# Nanobody design against a bacterial DUF559 domain-containing protein

Target, a bacterial DUF559 domain-containing protein: MRKTKNYFALPFNPELKQRARKLRQAGNLSEVLLWNQIKKKQLLGLDFDRQKIIGNYIVDFYCAELKVALEIDGESHINKAEYDARRDAYLKSLGLTVIHVTDEDVKRNLAGVMVWLEGHVALKK

Starting nanobody, numbered sequentially along the chain: EVQLVESGGGLVQTGDSLRLSCAASGSILDNSYAAWFRQAPGKQRELVARVGIFGSTDYADFAKVRFTISRDTAKQTVYLQMSSLRPEDTAVYYCAVILDGVRYWGQGTQVTVSS

This is the structural model for those sequences.
Amino acid sequence: MRKTKNYFALPFNPELKQRARKLRQAGNLSEVLLWNQIKKKQLLGLDFDRQKIIGNYIVDFYCAELKVALEIDGESHINKAEYDARRDAYLKSLGLTVIHVTDEDVKRNLAGVMVWLEGHVALKK
Amino acid sequence: EVQLVESGGGLVQTGDSLRLSCAASGSILDNSYAAWFRQAPGKQRELVARVGIFGSTDYADFAKVRFTISRDTAKQTVYLQMSSLRPEDTAVYYCAVILDGVRYWGQGTQVTVSS
């Protein structure tokens, strides 16, 4: 039995299980680059889940210990401002903090993104 | 408190250039990427350009050749340099940032391009 990192029983839509699985398998470049830097507790010793289902949404990376979501904002999500606003409001209503980085910074300045994340107040215990 | 104030809009002719500015309060740009959006009458707000905290940029297809986004973090200002303007660029242009999952918008600046 897999032990979950989310002890507060966050809502999830089970119909998203296969989509989340496919996203974890497919991975776009910026998600792969960032995952390789944070997986296996490499970022501040924190354990992140990727493509985490929370309610009706799939979050790029989630740290249950700190209730922090880490999102890579790509070009394809930009024309969905209303959807993104509802998604962020929902996540905050659950007590989550959401950190956003752009996919271009991840692809072109990954080292800078990692230094910035290591100093981010939301990732400090 | 998050405050974004756009400026630089106006009425121009086809082929003209225009530079938009967005003044951000406090140290917002130290902690957020910034973007310009636009909204034409009857249309949804659409991205024009983004600039990451570390200066990486990306653009909507219509903007890639004619527009340049930049940031000056020391001045807490984001710019949009627009050239070769066309009537279809007529819109209210909005500056935006995202902090702790919340997207903040300025009040917008009107750009009108006459034929």

All structures and binding outcomes here are computed predictions, not measurements.

## 1. Y33N+I98P

For the binder carrying Y33N+I98P, predicted association with the target is on par with the starting design, which remains the running best. In CDR1, N33 keeps tyrosine's hydrogen bond to target D73 but packs only against T102. In CDR3, proline rests on target H100 as isoleucine does. Binder R50 trades its salt bridge to target D103 for a hydrogen bond to the G74 backbone, so gains may offset losses.

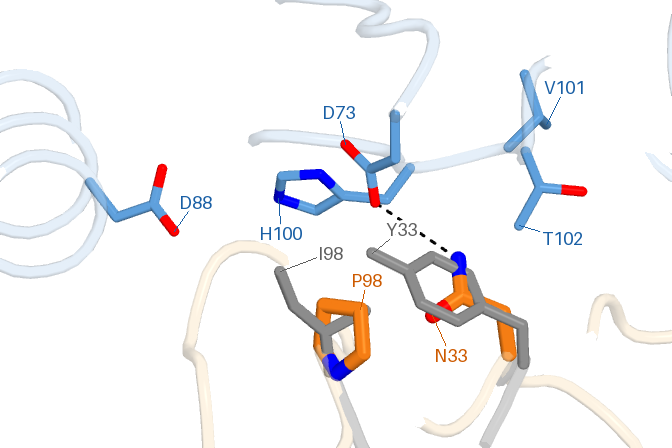
Y33N+I98P near target D73, H100 and T102, with old side chains gray, new ones orange and target residues blue. Here and below, any dashes link polar atoms that lie close in one sampled model; the text goes by what most predictions agree on, which may be fewer bonds.

## 2. D100E

In modelled binding, D100E leaves the binder about level with the running best and is not kept. The longer CDR3 side chain preserves the charge, but the residue loses its backbone hydrogen bond to target K92 and only grazes K92 and V98, apparently at little cost.

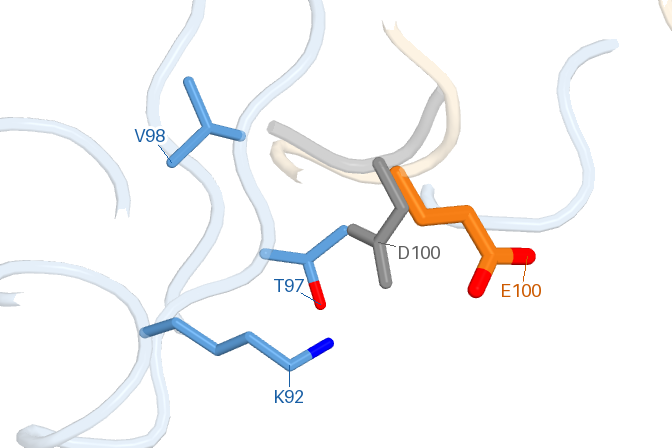
D100E beside target K92, T97 and V98.

## 3. I98K

The I98K variant is predicted to bind far more tightly and becomes the running best. Lysine retains isoleucine's packing on target H100 and adds salt bridges to D73 and D88. Pairing a positive charge with these acids likely explains the gain, despite a lost backbone hydrogen bond between binder G101 and target V98.

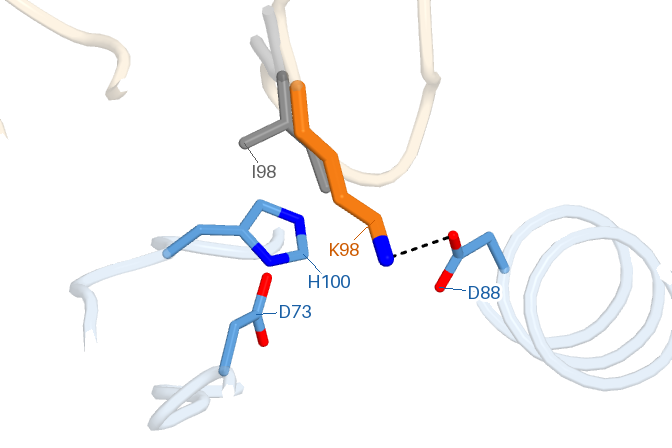
I98K with target D73, D88 and H100.

## 4. F54I

With F54I in place, the binder is expected to bind better, and the change is carried forward. Both CDR2 residues pack against target D105, N109, G112, V113 and W116. The smaller, branched isoleucine may fit this largely helical surface more comfortably, and neighbouring binder G55 gains a backbone hydrogen bond to target D105.

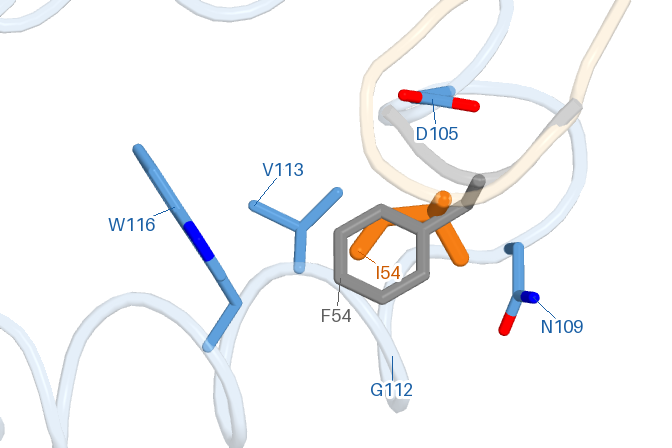
F54I against target D105, N109, G112, V113 and W116.

## 5. Y33F+R50Y

For the Y33F+R50Y candidate, computed association is strongly disfavored relative to the running best, and no reliable pose emerges. In the running best, binder Y33 hydrogen-bonds to target D73, while R50 in CDR2 bonds to the target's D73 and G74 backbone and pairs with D103. Removing both hydroxyl and charge probably disrupts this polar network.

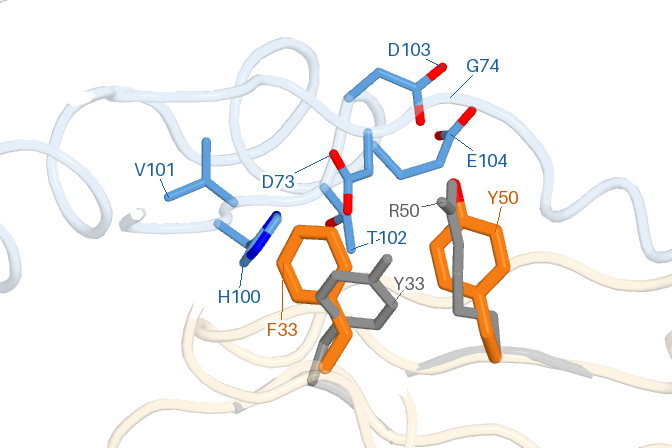
Y33F+R50Y laid onto the earlier design's pose, near target D73, G74, T102 and D103.

## 6. G52A+D100F

In predicted binding, G52A+D100F makes the binder far inferior to the running best, with no dependable placement on the target. Alanine adds bulk where CDR2 skims target T102 and D105, and phenylalanine cannot form binder D100's salt bridge to target K92. Either change could be responsible.

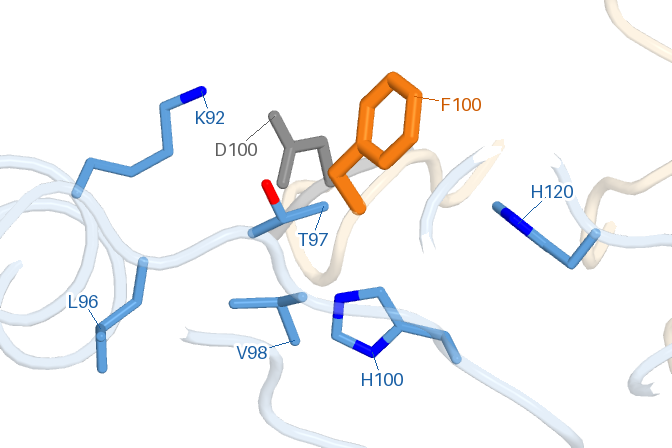
D100F laid onto the earlier design's pose, near target K92, T97 and V98.

## 7. G55M+V102T

The G55M+V102T variant is modelled to bind about as tightly as the running best and is set aside. M55 gives up glycine's backbone hydrogen bond to target D105, while binder S56 gains one to target N109, perhaps compensating. Binder position 102 stays at the fringe, near target D88.

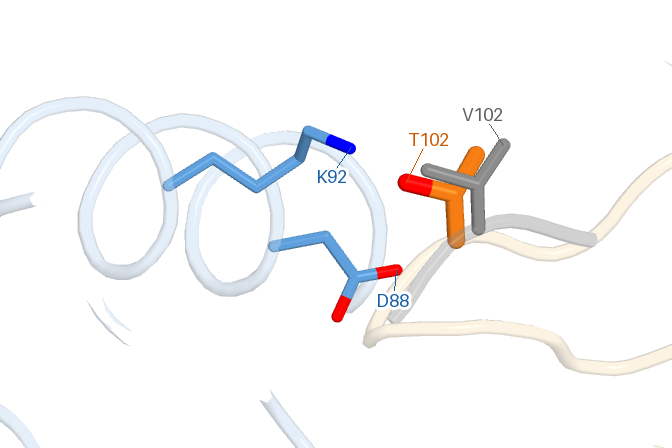
V102T near target D88 and K92.

## 8. Y33A+G101L

With Y33A+G101L in place, expected binding is about the same, so the running best stands. Alanine loses tyrosine's hydrogen bond to target D73 and nearly all its packing. In CDR3, leucine replaces glycine's backbone hydrogen bond to target H100 with packing on D88, L91, K92 and V98. The effects may cancel, or both may be small.

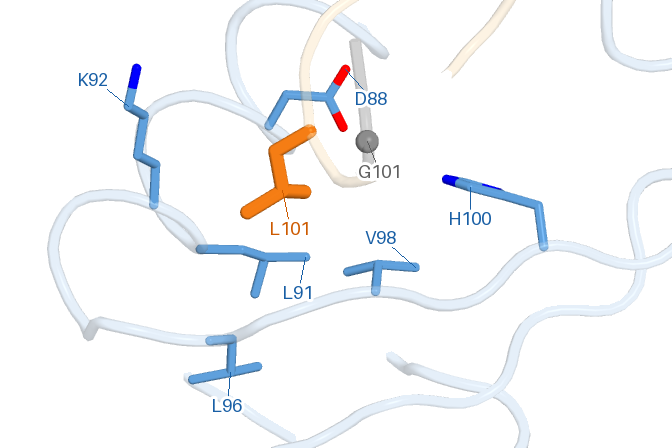
G101L among target D88, L91, K92 and V98.

## 9. S56D

For the binder carrying S56D, predicted association is heavily disfavored, and its pose is uncertain. In the running best, this CDR2 serine lies against target E104 and D105 and hydrogen-bonds to D105. An aspartate here would probably be repelled by both acids.

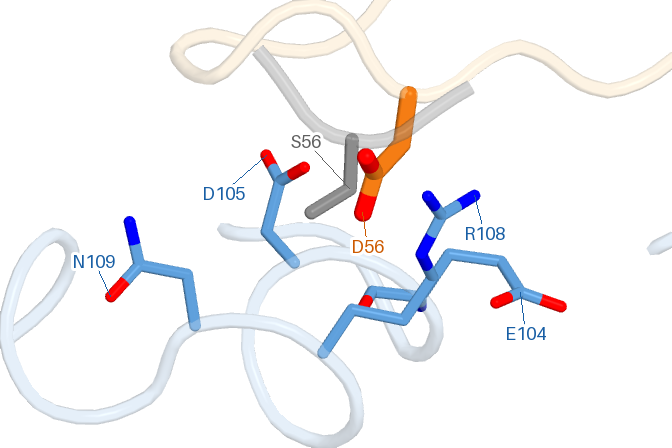
S56D near target E104, D105, R108 and N109.

## 10. Y33F

In computed binding, Y33F makes the binder inferior to the running best. The ring still packs on target D73, H100 and T102, but the hydrogen bond to D73 disappears, as does binder D100's salt bridge to target K92. Since alanine is tolerated in candidate 8, the cost may come from covering an acid with a ring that offers it no polar partner.

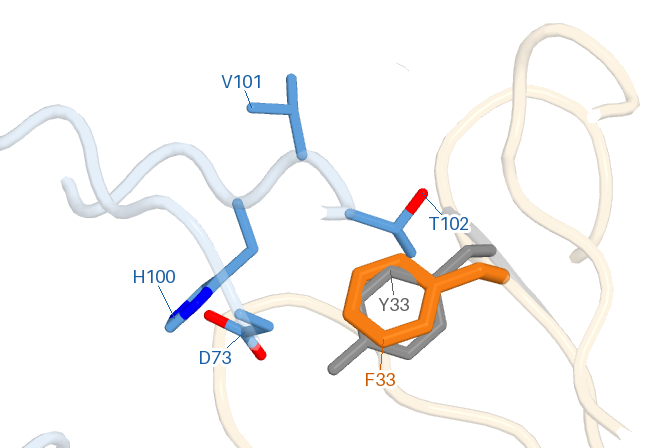
Y33F with target D73, H100 and T102.

## 11. G101M

The G101M variant is predicted to bind about as tightly as the running best and is not adopted. Methionine keeps the backbone hydrogen bond to target H100 and adds packing on D88, L91, K92 and V98, while binder W105 loses contact with target I78. The added packing brings no evident net benefit.

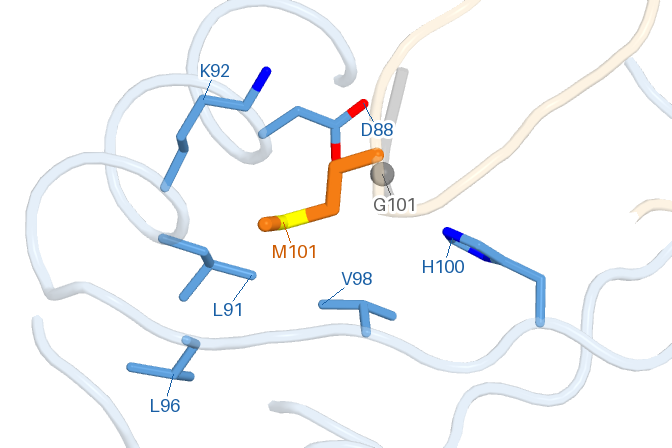
G101M among target D88, L91, K92, V98 and H100.

## 12. G52N

With G52N in place, the binder is expected to bind far worse, and no trustworthy pose is found. The running best's glycine only brushes target T102 and D105, so its contacts explain little. CDR2 may need glycine's small size or backbone freedom here, which would also fit candidate 6.

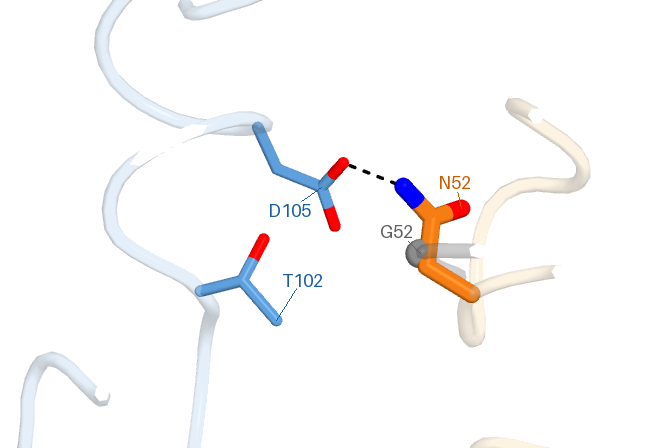
G52N beside target T102 and D105.

## 13. N31M+K98H

For the N31M+K98H candidate, modelled association is strongly disfavored relative to the running best. M31 loses asparagine's glancing contact with target W116 and H120. H98 still packs on target H100 and hydrogen-bonds to D88, but binder Y33 parts from target D73. Losing lysine's charge is a plausible cause, though the two changes are not separated.

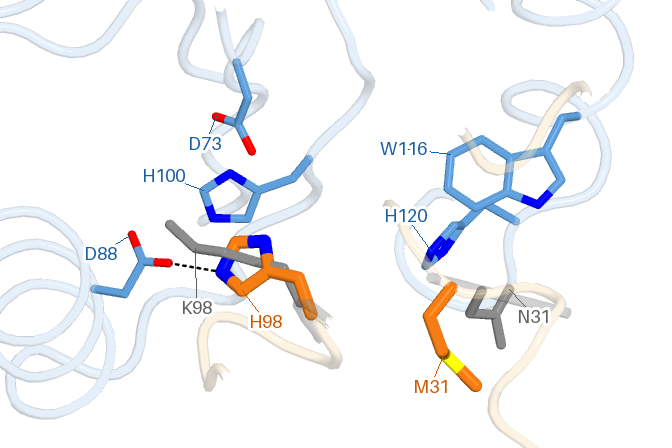
N31M+K98H with target D73, D88, H100, W116 and H120.

## 14. I54E

In predicted binding, I54E leaves the binder far behind the running best, without a settled pose. Isoleucine covers target G112, V113 and W116, next to D105. Glutamate would put a negative charge on a largely nonpolar patch beside an acid, a likely mismatch with both.

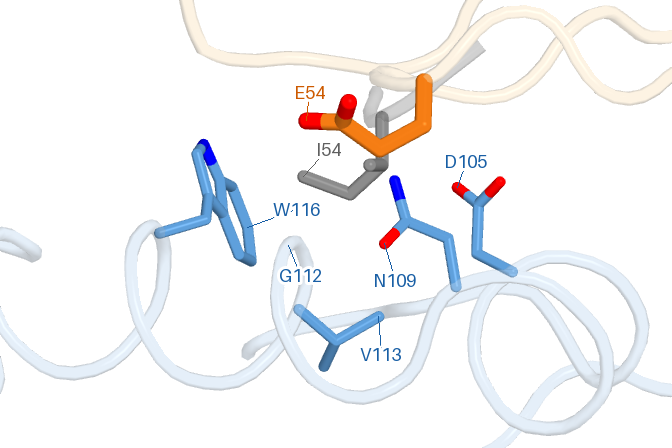
I54E near target D105, G112, V113 and W116.

## 15. G101D

The G101D variant is computed to bind less tightly than the running best. Glycine's backbone hydrogen bond to target H100 gives way to a bond with the K92 backbone and packing on D88, K92 and V98. The new carboxylate sits close to target D88, and that repulsion may outweigh the added contacts.

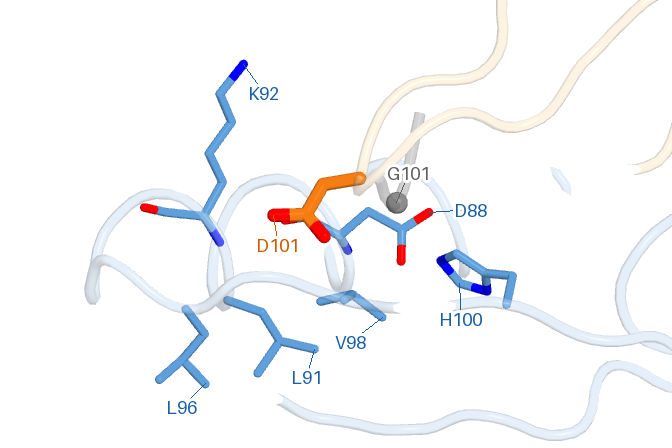
G101D among target D88, K92, V98 and H100.

## 16. Y33R

With Y33R in place, the binder is predicted to bind far worse. Arginine exchanges tyrosine's packing on target H100 for a salt bridge to E104, and now bonds to the D73 and G74 backbone. Binder R50 loses its hold on target D73 and T102 and engages E104, suggesting that the two arginines compete for one site.

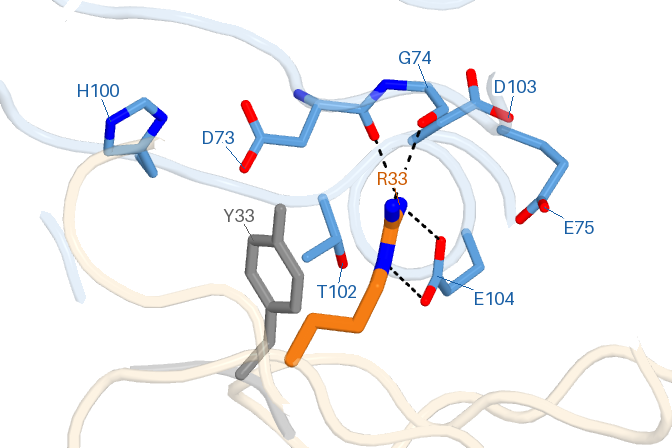
Y33R with target D73, G74, T102 and E104.

## 17. L99E+G101T

For the binder carrying L99E+G101T, predicted association is favored over the running best, and both changes are kept. L99 only grazes target H100, and E99 has no stable contact. T101 lacks glycine's backbone hydrogen bond to target H100 but packs on D88 and K92. Binder D100 picks up a backbone bond to target H100 while losing its K92 salt bridge. CDR3 may sit better overall, but neither change can be credited alone.

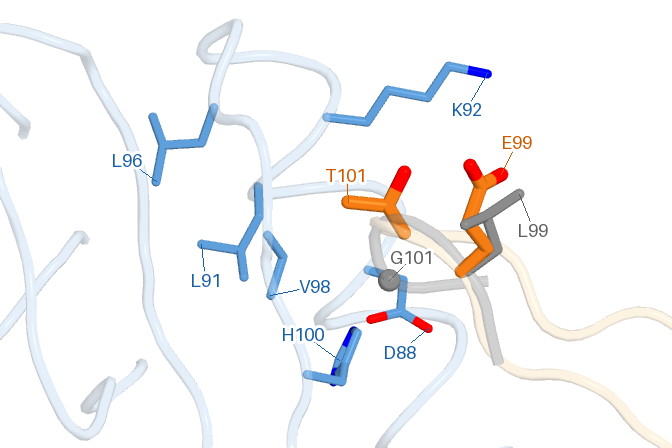
L99E+G101T near target D88, K92 and H100.

## The overall best design

Candidate 17 carries F54I+I98K+L99E+G101T. It is predicted to bind far better than the starting design, with a confidently modelled interface.

Final sequence: EVQLVESGGGLVQTGDSLRLSCAASGSILDNSYAAWFRQAPGKQRELVARVGIIGSTDYADFAKVRFTISRDTAKQTVYLQMSSLRPEDTAVYYCAVKEDTVRYWGQGTQVTVSS

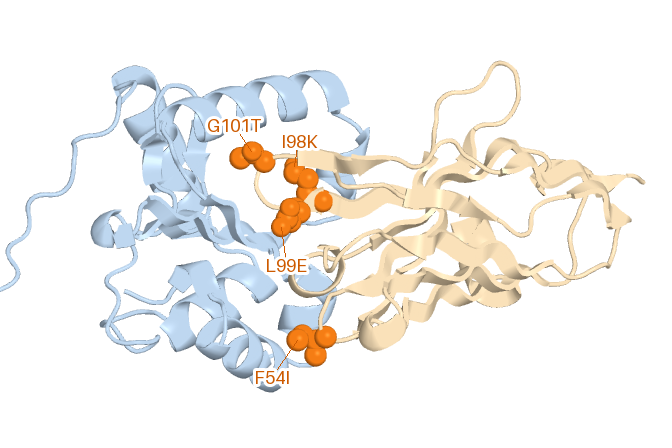
The final complex, with the target pale blue, the binder pale orange and side chains that differ from the start as orange spheres.

## What this target wants from a binder

The predictions favor lysine at binder position 98, against target H100 and within reach of D88, and a compact hydrophobe such as isoleucine at 54, over target G112, V113 and W116. They also favor keeping binder Y33 and R50 around target D73 and D103, glycine at binder 52, and binder S56, which joins the CDR2 backbone in hydrogen-bonding to target D105. In CDR3, position 101 accepts the uncharged side chains tried, and threonine there is favored together with E99.

The predictions argue against acids at binder positions 54, 56 and 101, each of which lies near a target carboxylate. They also disfavor a side chain at binder 52, and phenylalanine or arginine at binder 33.